Student: The target is acetyl-coenzyme A synthetase from Stegodyphus dumicola, with this sequence: MQHPAVHEVAVVGAPDPLRGAKVKAYVVLQDGWEATETLVRELQQHAKRLTAPYKYPREIEFVHTLPKTFSGKVKRDILRKHAENGEGSWE

The starting nanobody is: EVQLVESGGGLVQAGESLRLSCAASGSDVKFSPMGWYRQPPGKQREGVAAITYYGRTKYAESVKGRFAISKANAKNTVYLQMNSLRPEDTAVYYCKVNALLESYWGQGTQVTVSS

Predicted complex (target, then binder):
């Protein structure tokens, strides 16, 4: 279910040494919405209400567009590689 | 338009400390990971430390325990505290914002560690 602020979203799993995986969401906002800390919390709470508590995105990053194939499918490998930034990508 | 401004480089003696700062402009990159890379004389640019908006960090093995990365999210500014500096830490240090589809780099700041 979509939030009014969300134009597009893609979620990927990222490695988590303590839990095996965590969820990161890449969000394209609707026009007129700003990328704020308050909006991150609103989107996380919205996702918690709609899914199992451990499946909501623990990290949200706002992006201008999602990388897609010519057929319009999201290139999740690009998202997963990006999501490894900050943990383990040098080792 | 994203601009990165680095500061804090300089010449120091082995064993001393420096703190680098990098302020990033642009609200659309506020949530992107940020980090520091360095290019030693005559060598390829290499990763030093990175931090996500949510506080997850990573470090190159050669700097673990000596360097600490932190971020002031309200100022969109990342810091690198460099302790116990060694001559081999001599390099141009670059700030990077790692946005999903492109990366943004600072102009670099020189750090020179003399023995």
């Amino acid at each position: 279910m979509q939030h009014p602020a969300v134009h597009e979203v893609a979620v990927v799993g990222a490695p988590d040494p303590l839990r095996g995986a965590k969820v990161k969401a890449y969000v394209v906002l609707q026009d007129g919405w700003e990328a704020t800390e308050t909006l991150v919390r609103e989107l996380q709470q919205h996702a918690k209400r709609l899914t199992a508590p451990y499946k909501y995105p623990r990290e949200i990053e706002f992006v201008h567009t999602l990388p897609k194939t010519f057929s319009g499918k999201v290139k999740r490998d690009i998202l997963r590689k990006h999501a490894e930034n900050g943990e383990g990508s040098w080792e | 338009e994203v601009q990165l401004v680095e500061s804090g480089g300089g010449l120091v003696q082995a064993g001393e400390s420096l703190r680098l700062s990098c302020a990033a402009s642009g609200s659309d990159v506020k949530f992107s990971p940020m980090g520091w890379y360095r290019q030693p004389p005559g060598k390829q640019r290499e990763g030093v430390a990175a931090i996500t908006y949510y506080g997850r960090t990573k470090y190159a093995e050669s700097v673990k325990g000596r360097f600490a990365i932190s971020k002031a999210n309200a100022k969109n500014t990342v810091y690198l505290q460099m302790n116990s500096l060694r001559p081999e830490d001599t390099a141009v240090y670059y700030c990077k914002v790692n946005a999903l589809l492109e990366s943004y780099w600072g102009q670099g700041t020189q750090v020179t560690v003399s023995s």

Tutor: Every structure here, and every gain, loss or lack of change, is a computed estimate rather than a measurement.

Student: Numbering each chain sequentially, what does Y53F+Y54K+L101I do in the binder?

Tutor: It is predicted to bind far worse. In the starting design, binder Tyr53 hydrogen-bonds to target Glu37, Tyr54 lies against target Glu59 and Ile60 and bonds to the latter's backbone, and Leu101 touches target Thr65 and Pro67. The mutant cannot be placed reliably, so blaming the missing tyrosine hydroxyls is only an inference.

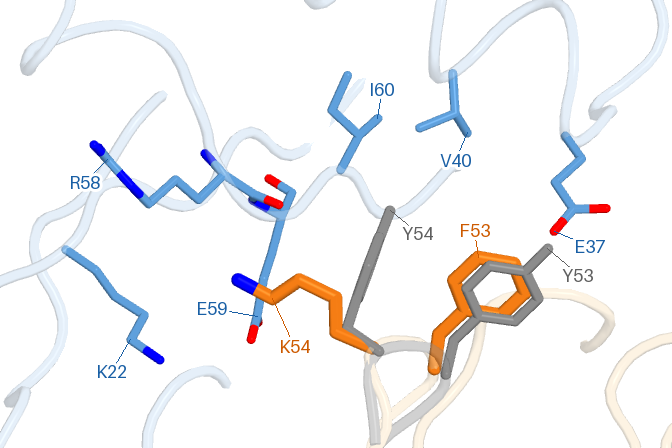
Y54K and Y53F overlaid on the earlier pose near target Glu37, Glu59 and Ile60, with old side chains gray, new ones orange and target residues blue. Throughout, dashed lines are the polar contacts of just the one model drawn; a bond that most other predictions lack is treated as absent in the text.

Student: What about D28L+L101M?

Tutor: That is a predicted gain. Binder Leu28 gives up aspartate's hydrogen bond to target His64 but spreads across Phe62, Val63 and His64, a patch that plausibly suits a nonpolar side chain. Met101 keeps leucine's partners, and binder Ala50 now meets target Trp90. Both replacements carry forward, though their separate contributions are unknown.

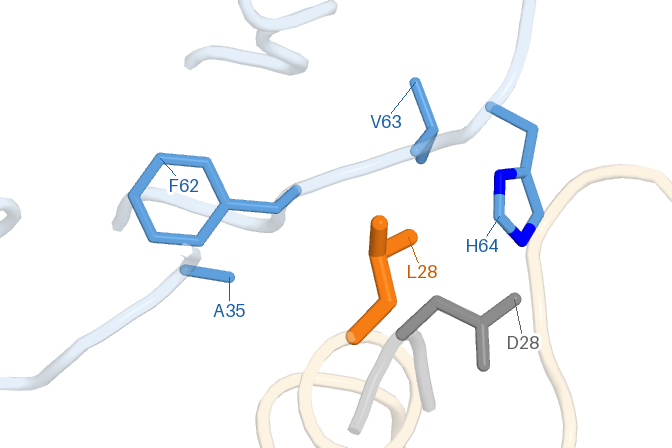
D28L beside target Phe62, Val63 and His64.

Student: How does K58P+L100S fare on that background?

Tutor: It is predicted to impair binding severely, and no dependable pose emerges. Binder Lys58 normally rests on target Trp90, while Leu100 nestles among target Tyr26, Val63, Pro67, Leu79 and His82. Serine would probably leave that largely hydrophobic pocket underfilled, and proline could distort the binder's backbone.

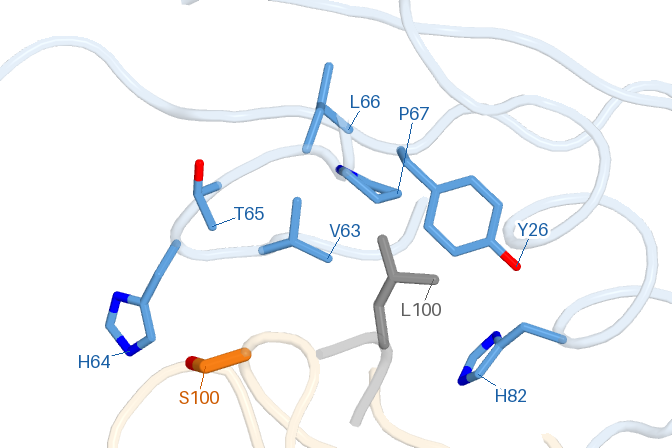
L100S overlaid on the earlier pose, among target Tyr26, Val63, Pro67 and His82.

Student: And Y54K+N98S?

Tutor: The predicted effect is negative. Binder Lys54 still touches target Glu59 but loses tyrosine's packing and backbone hydrogen bond with Ile60. Ser98 keeps the bond from its own backbone to target His82. Binder Arg56 gains a salt bridge to target Glu87, apparently too little compensation.

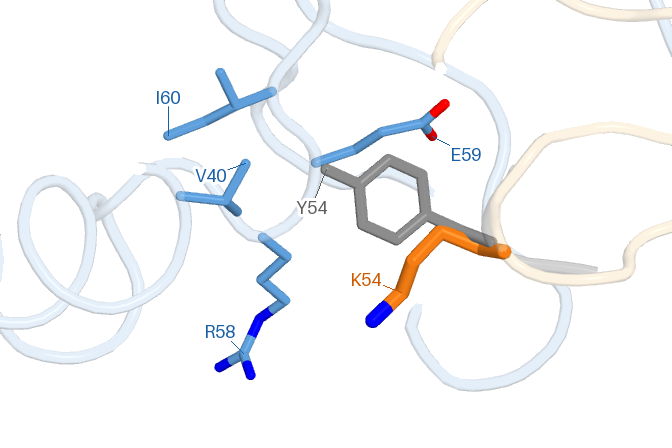
Y54K next to target Glu59 and Ile60.

Student: What happens with Y54F+R56Y+K96H?

Tutor: There is a large predicted loss. Binder Phe54 touches more of the target, adding Val40 and Gln44, but has no hydroxyl to bond with the Ile60 backbone. Tyr56 loses arginine's salt bridge to target Glu59 and its bond to the Ala83 backbone. Binder position 96 hardly engages either way, so the lost polar links are a plausible cause.

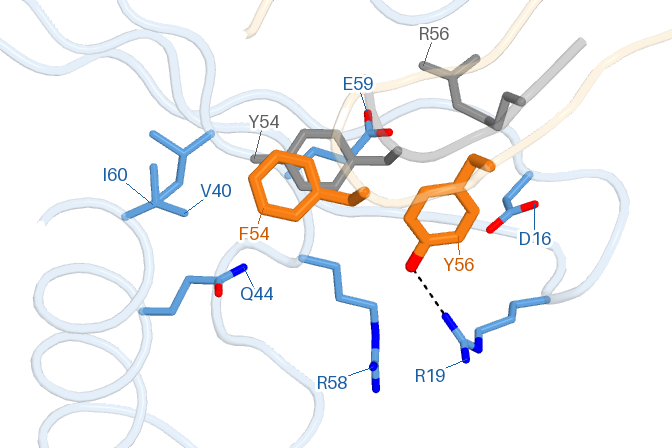
R56Y and Y54F with target Val40, Gln44, Glu59 and Ile60.

Student: What does F31W+R56N+N98D do?

Tutor: It is predicted to improve binding and becomes the best design so far. Binder Trp31 lays a larger ring on phenylalanine's target patch, which includes Ala35, Val40 and Phe62. Asn56 hydrogen-bonds to target Glu59, giving up the salt bridge but removing a positive charge near target Lys22 and Lys24. Either change might help. Asp98 keeps its backbone bond to target His82, despite the like charge of nearby Glu87, and binder Ser27 gains a bond to target His64.

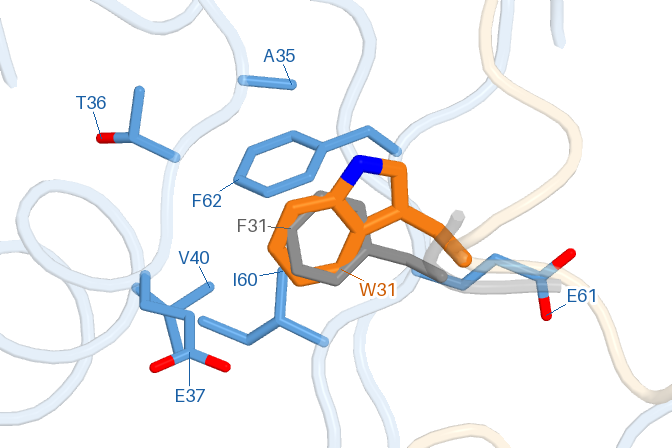
F31W against target Ala35, Thr36, Val40 and Phe62.

Student: How about L28N+Y54L+L100K?

Tutor: This mutant is predicted to bind much worse, and its placement is uncertain. Judging from the earlier contacts, it puts polar or charged groups where binder Leu28 and Leu100 cover hydrophobic surface around target Val63. It also removes the tyrosine that bonds to target Ile60.

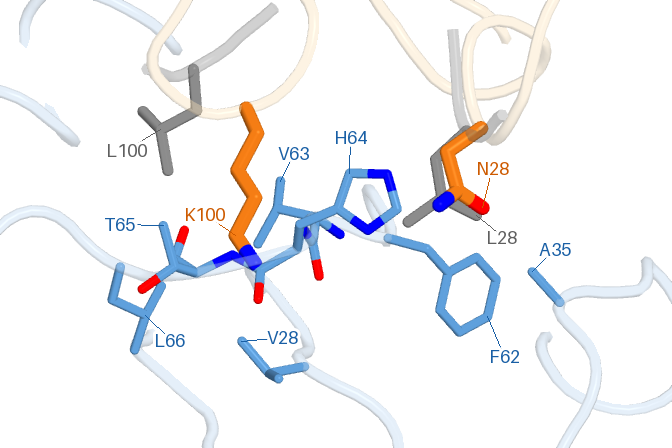
L100K and L28N overlaid on the earlier pose, near target Phe62, Val63 and His64.

Student: And S27F+Y54F?

Tutor: The pair is predicted to diminish binding sharply. Both binder positions lose a hydroxyl, one that bonds to target His64 and one to the backbone of target Ile60. That may explain the result, but there is no trustworthy pose to show where the new rings go.

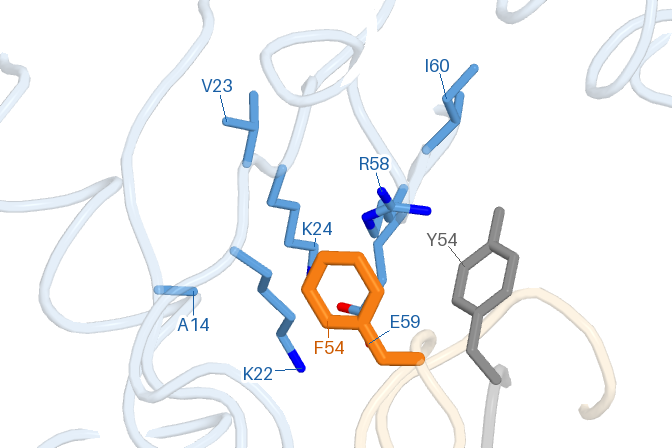
Y54F overlaid on the earlier pose, near target Lys22, Glu59 and Ile60.

Student: What comes of W31Y+N56P+D98N?

Tutor: A predicted loss. Binder Tyr31 gains a bond to the backbone of target Glu37 but leaves Glu61, and Pro56 cannot reproduce asparagine's bond to target Glu59. Asn98 keeps its backbone contact. Binder Ser27 and Tyr53 also lose their hydrogen bonds, suggesting a cost spread over several sites.

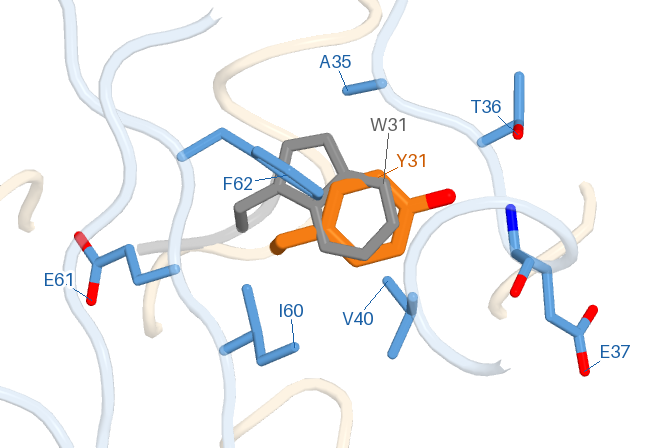
W31Y beside target Glu37, Val40, Glu61 and Phe62.

Student: How does L28V+Y53F+D98G compare?

Tutor: Its predicted effect is strongly negative. The shorter binder Val28 no longer reaches target Phe62, Phe53 touches target Glu37 without hydrogen-bonding, and Ser27 loses its bond to target His64. Gly98 retains the backbone bond to target His82, though glycine may loosen the loop.

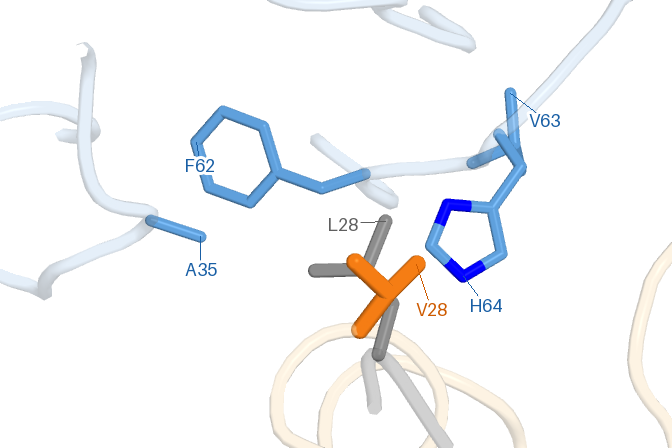
L28V with target Phe62, Val63 and His64.

Student: What about L28F+K58D?

Tutor: It is predicted to bind far worse, with no reliable arrangement on the target. Phenylalanine may be too bulky where binder Leu28 fits against target Phe62, Val63 and His64. Aspartate reverses the charge of binder Lys58 and lacks the long chain that rests on target Asn85 and Trp90.

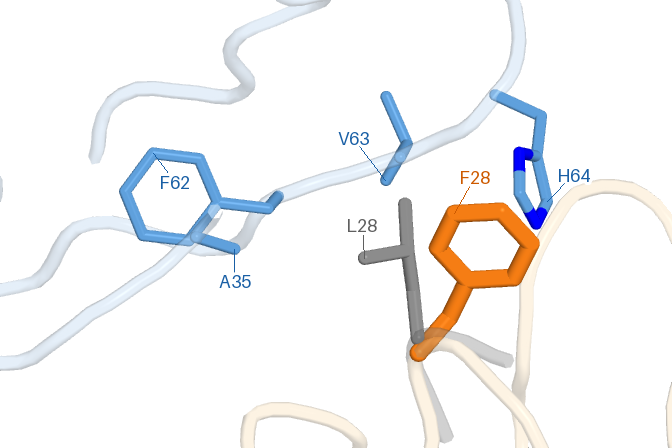
L28F overlaid on the earlier pose, by target Phe62, Val63 and His64.

Student: And P33K+D98R?

Tutor: These replacements are predicted to impair binding. Binder Lys33 trades proline's contact with target His82 for packing on Asn85 and a bond to its backbone. Arg98 keeps the backbone bond to target His82, leans against that residue and removes the like-charge pairing with Glu87. These contacts do not readily explain the loss.

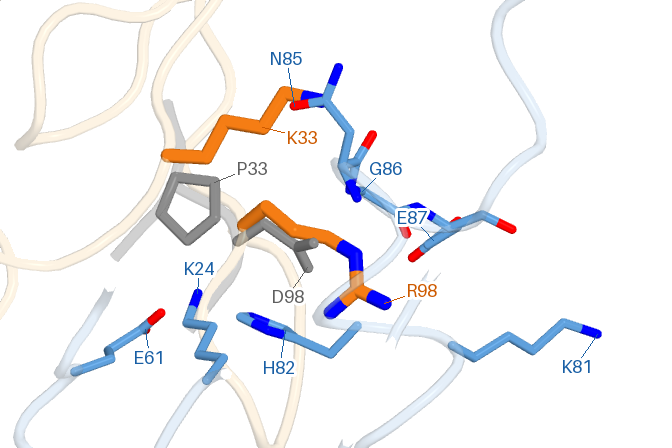
D98R and P33K near target His82, Asn85 and Glu87.

Student: What does Y54D+L100M give?

Tutor: A large predicted loss, and the new contacts cannot be assigned. Binder Asp54 would put a negative charge where tyrosine lies against target Glu59. Met100 remains hydrophobic but might fit the pocket around target Tyr26 and Leu79 less snugly than branched leucine.

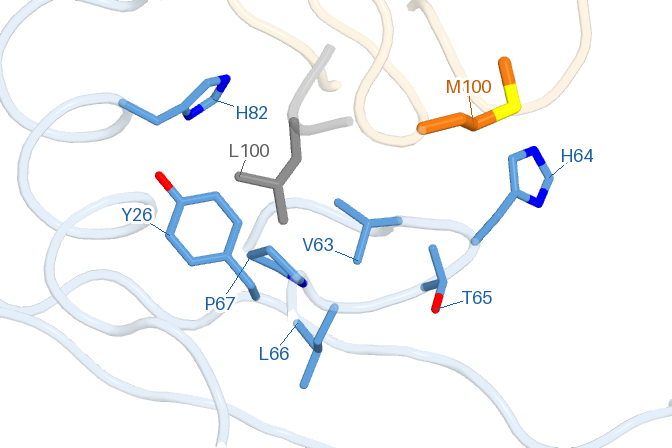
L100M overlaid on the earlier pose, among target Tyr26, Val63, Pro67 and His82.

Student: How does S27A+Y54V+A99L do?

Tutor: It is predicted to diminish binding. Binder Val54 touches target Glu59 but loses both links to Ile60, and Asn56 loses its bond to target Glu59, which together may account for the decline. Ala27 still bonds to target His64, now through its own backbone, while Leu99 only grazes target His82, as alanine does.

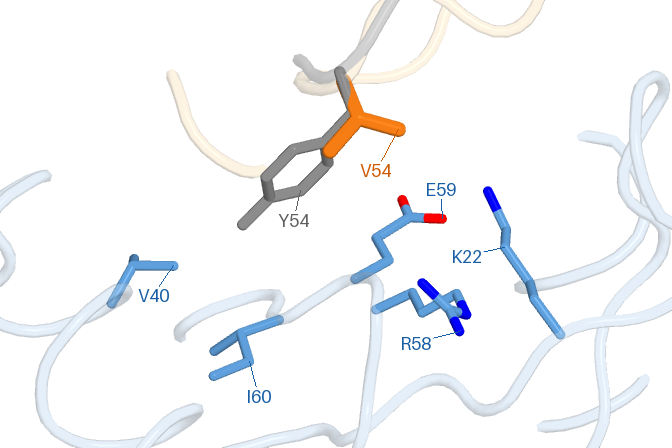
Y54V near target Glu59 and Ile60.

Student: What about S27Q+T52N+Y59K?

Tutor: This mutant is predicted to boost binding, and all three replacements are kept. Binder Asn52 hydrogen-bonds to target Glu59, which threonine scarcely reaches. Gln27 lies against target His64 and bonds to it through the binder's backbone. Lys59, like the tyrosine before it, only brushes target Trp90. The added contacts could explain the gain, but no replacement is tested alone.

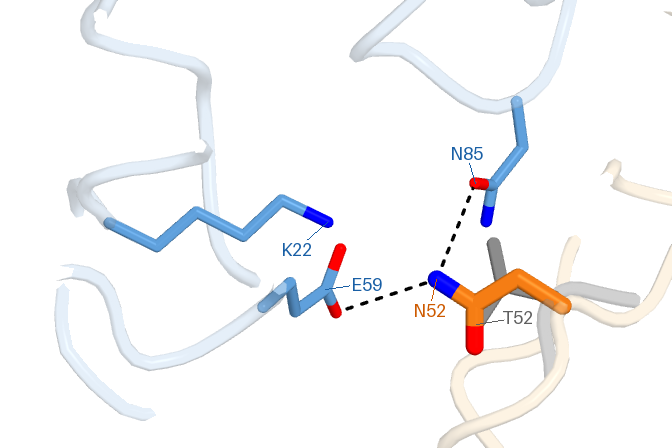
T52N with target Lys22, Glu59 and Asn85.

Student: And W31F+Y53F+Y54N?

Tutor: It is predicted to bind worse than the best design so far. Binder Phe31 keeps tryptophan's partners with a smaller ring, and Phe53 loses the hydrogen bond to target Glu37. Asn54 bonds to the backbone of target Arg58 but abandons Glu59 and Ile60. New bonds to target Asn85 and Glu87 elsewhere apparently do not compensate.

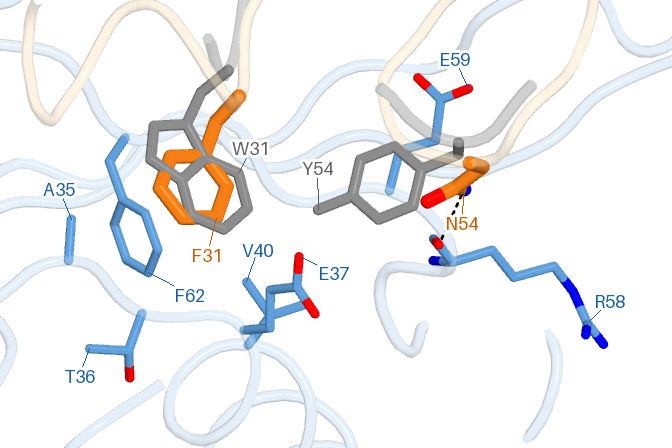
W31F and Y54N near target Val40, Arg58, Glu59 and Phe62.

Student: What happens with W31Q+D98L+L100W?

Tutor: The predicted effect is strongly negative, and the binding geometry is unresolved. Binder Gln31 removes the ring covering target Val40 and Phe62, while Trp100 may overfill leucine's pocket. Asp98 bonds to target His82 through its backbone, so the effect of leucine there is harder to infer.

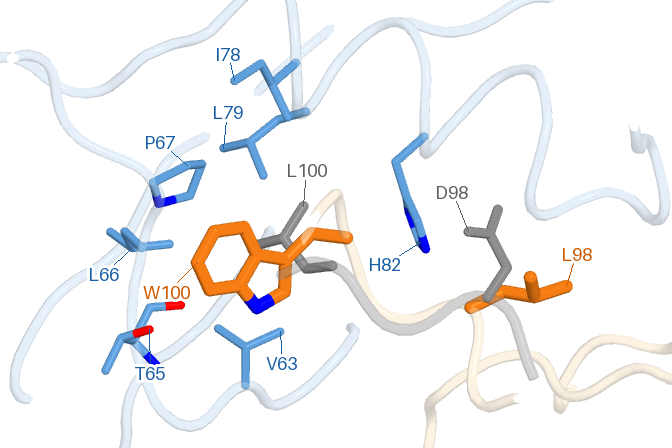
L100W and D98L overlaid on the earlier pose, near target Val63, Pro67, Leu79 and His82.

Student: How about W31F+P33E+N56R?

Tutor: It is predicted to impair binding greatly. Binder Phe31 touches target Glu37 instead of Glu61, and Glu33 makes only glancing contacts in place of proline's packing on target His82 and Asn85. Arg56 forms salt bridges with target Asp16 and Glu59 but sits near the positive Lys22. Binder Gln27, Ser32 and Asp98 lose their bonds to target His64, Glu61 and His82, respectively, suggesting a wider disturbance.

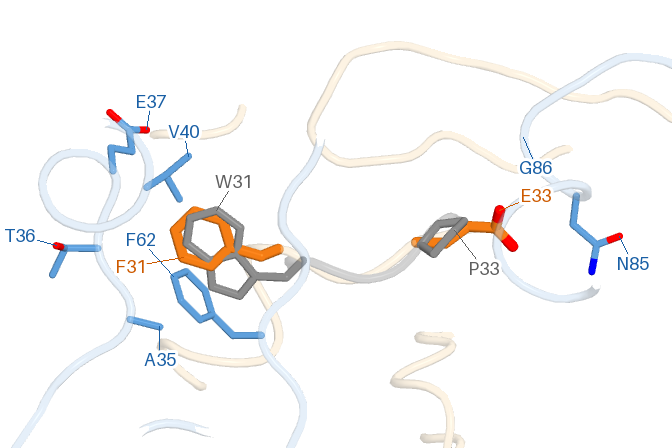
W31F and P33E with target Glu37, Phe62, Asn85 and Gly86.

Student: Which design is best overall?

Tutor: The one carrying S27Q+D28L+F31W+T52N+R56N+Y59K+N98D+L101M. It has a confidently modelled interface and is predicted to bind far better than the start. Its sequence is: EVQLVESGGGLVQAGESLRLSCAASGQLVKWSPMGWYRQPPGKQREGVAAINYYGNTKKAESVKGRFAISKANAKNTVYLQMNSLRPEDTAVYYCKVDALMESYWGQGTQVTVSS

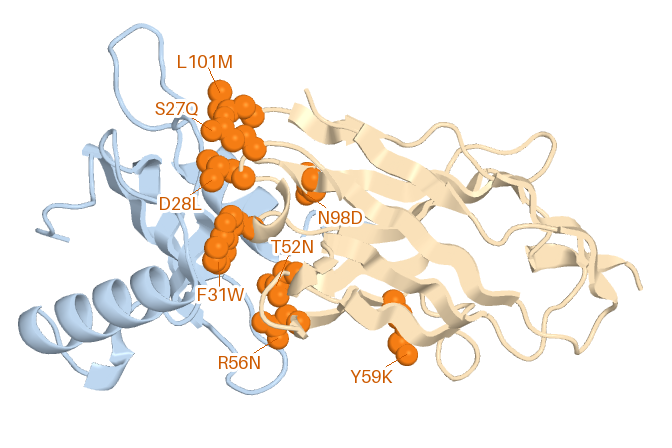
The final complex, with the target pale blue, the binder pale orange and side chains that differ from the start as orange spheres.

Student: What does this target want from a binder?

Tutor: Since replacements always come in groups, preferences at single positions are inferences. The predictions favor well-fitted nonpolar side chains: Leu28 on target Phe62, Val63 and His64; Trp31 over target Ala35, Val40 and Phe62; and Leu100 in the pocket around target Tyr26 and Leu79. Binder Pro33, Lys58 and Met101 add packing on target His82, Trp90 and Pro67, respectively.

They also favor neutral hydrogen-bonding groups: Tyr53 for target Glu37, Tyr54 for the backbone of target Ile60, and Asn52 and Asn56 for target Glu59, where nearby target lysines may make arginine less suitable. Binder positions 27 and 98 hydrogen-bond through their backbones, so their side-chain needs are less clear.

The predictions argue against removing either tyrosine's hydroxyl, changing the shape or polarity of Leu28 or Leu100, putting a charge at binder position 33, or introducing proline at 56 or 58.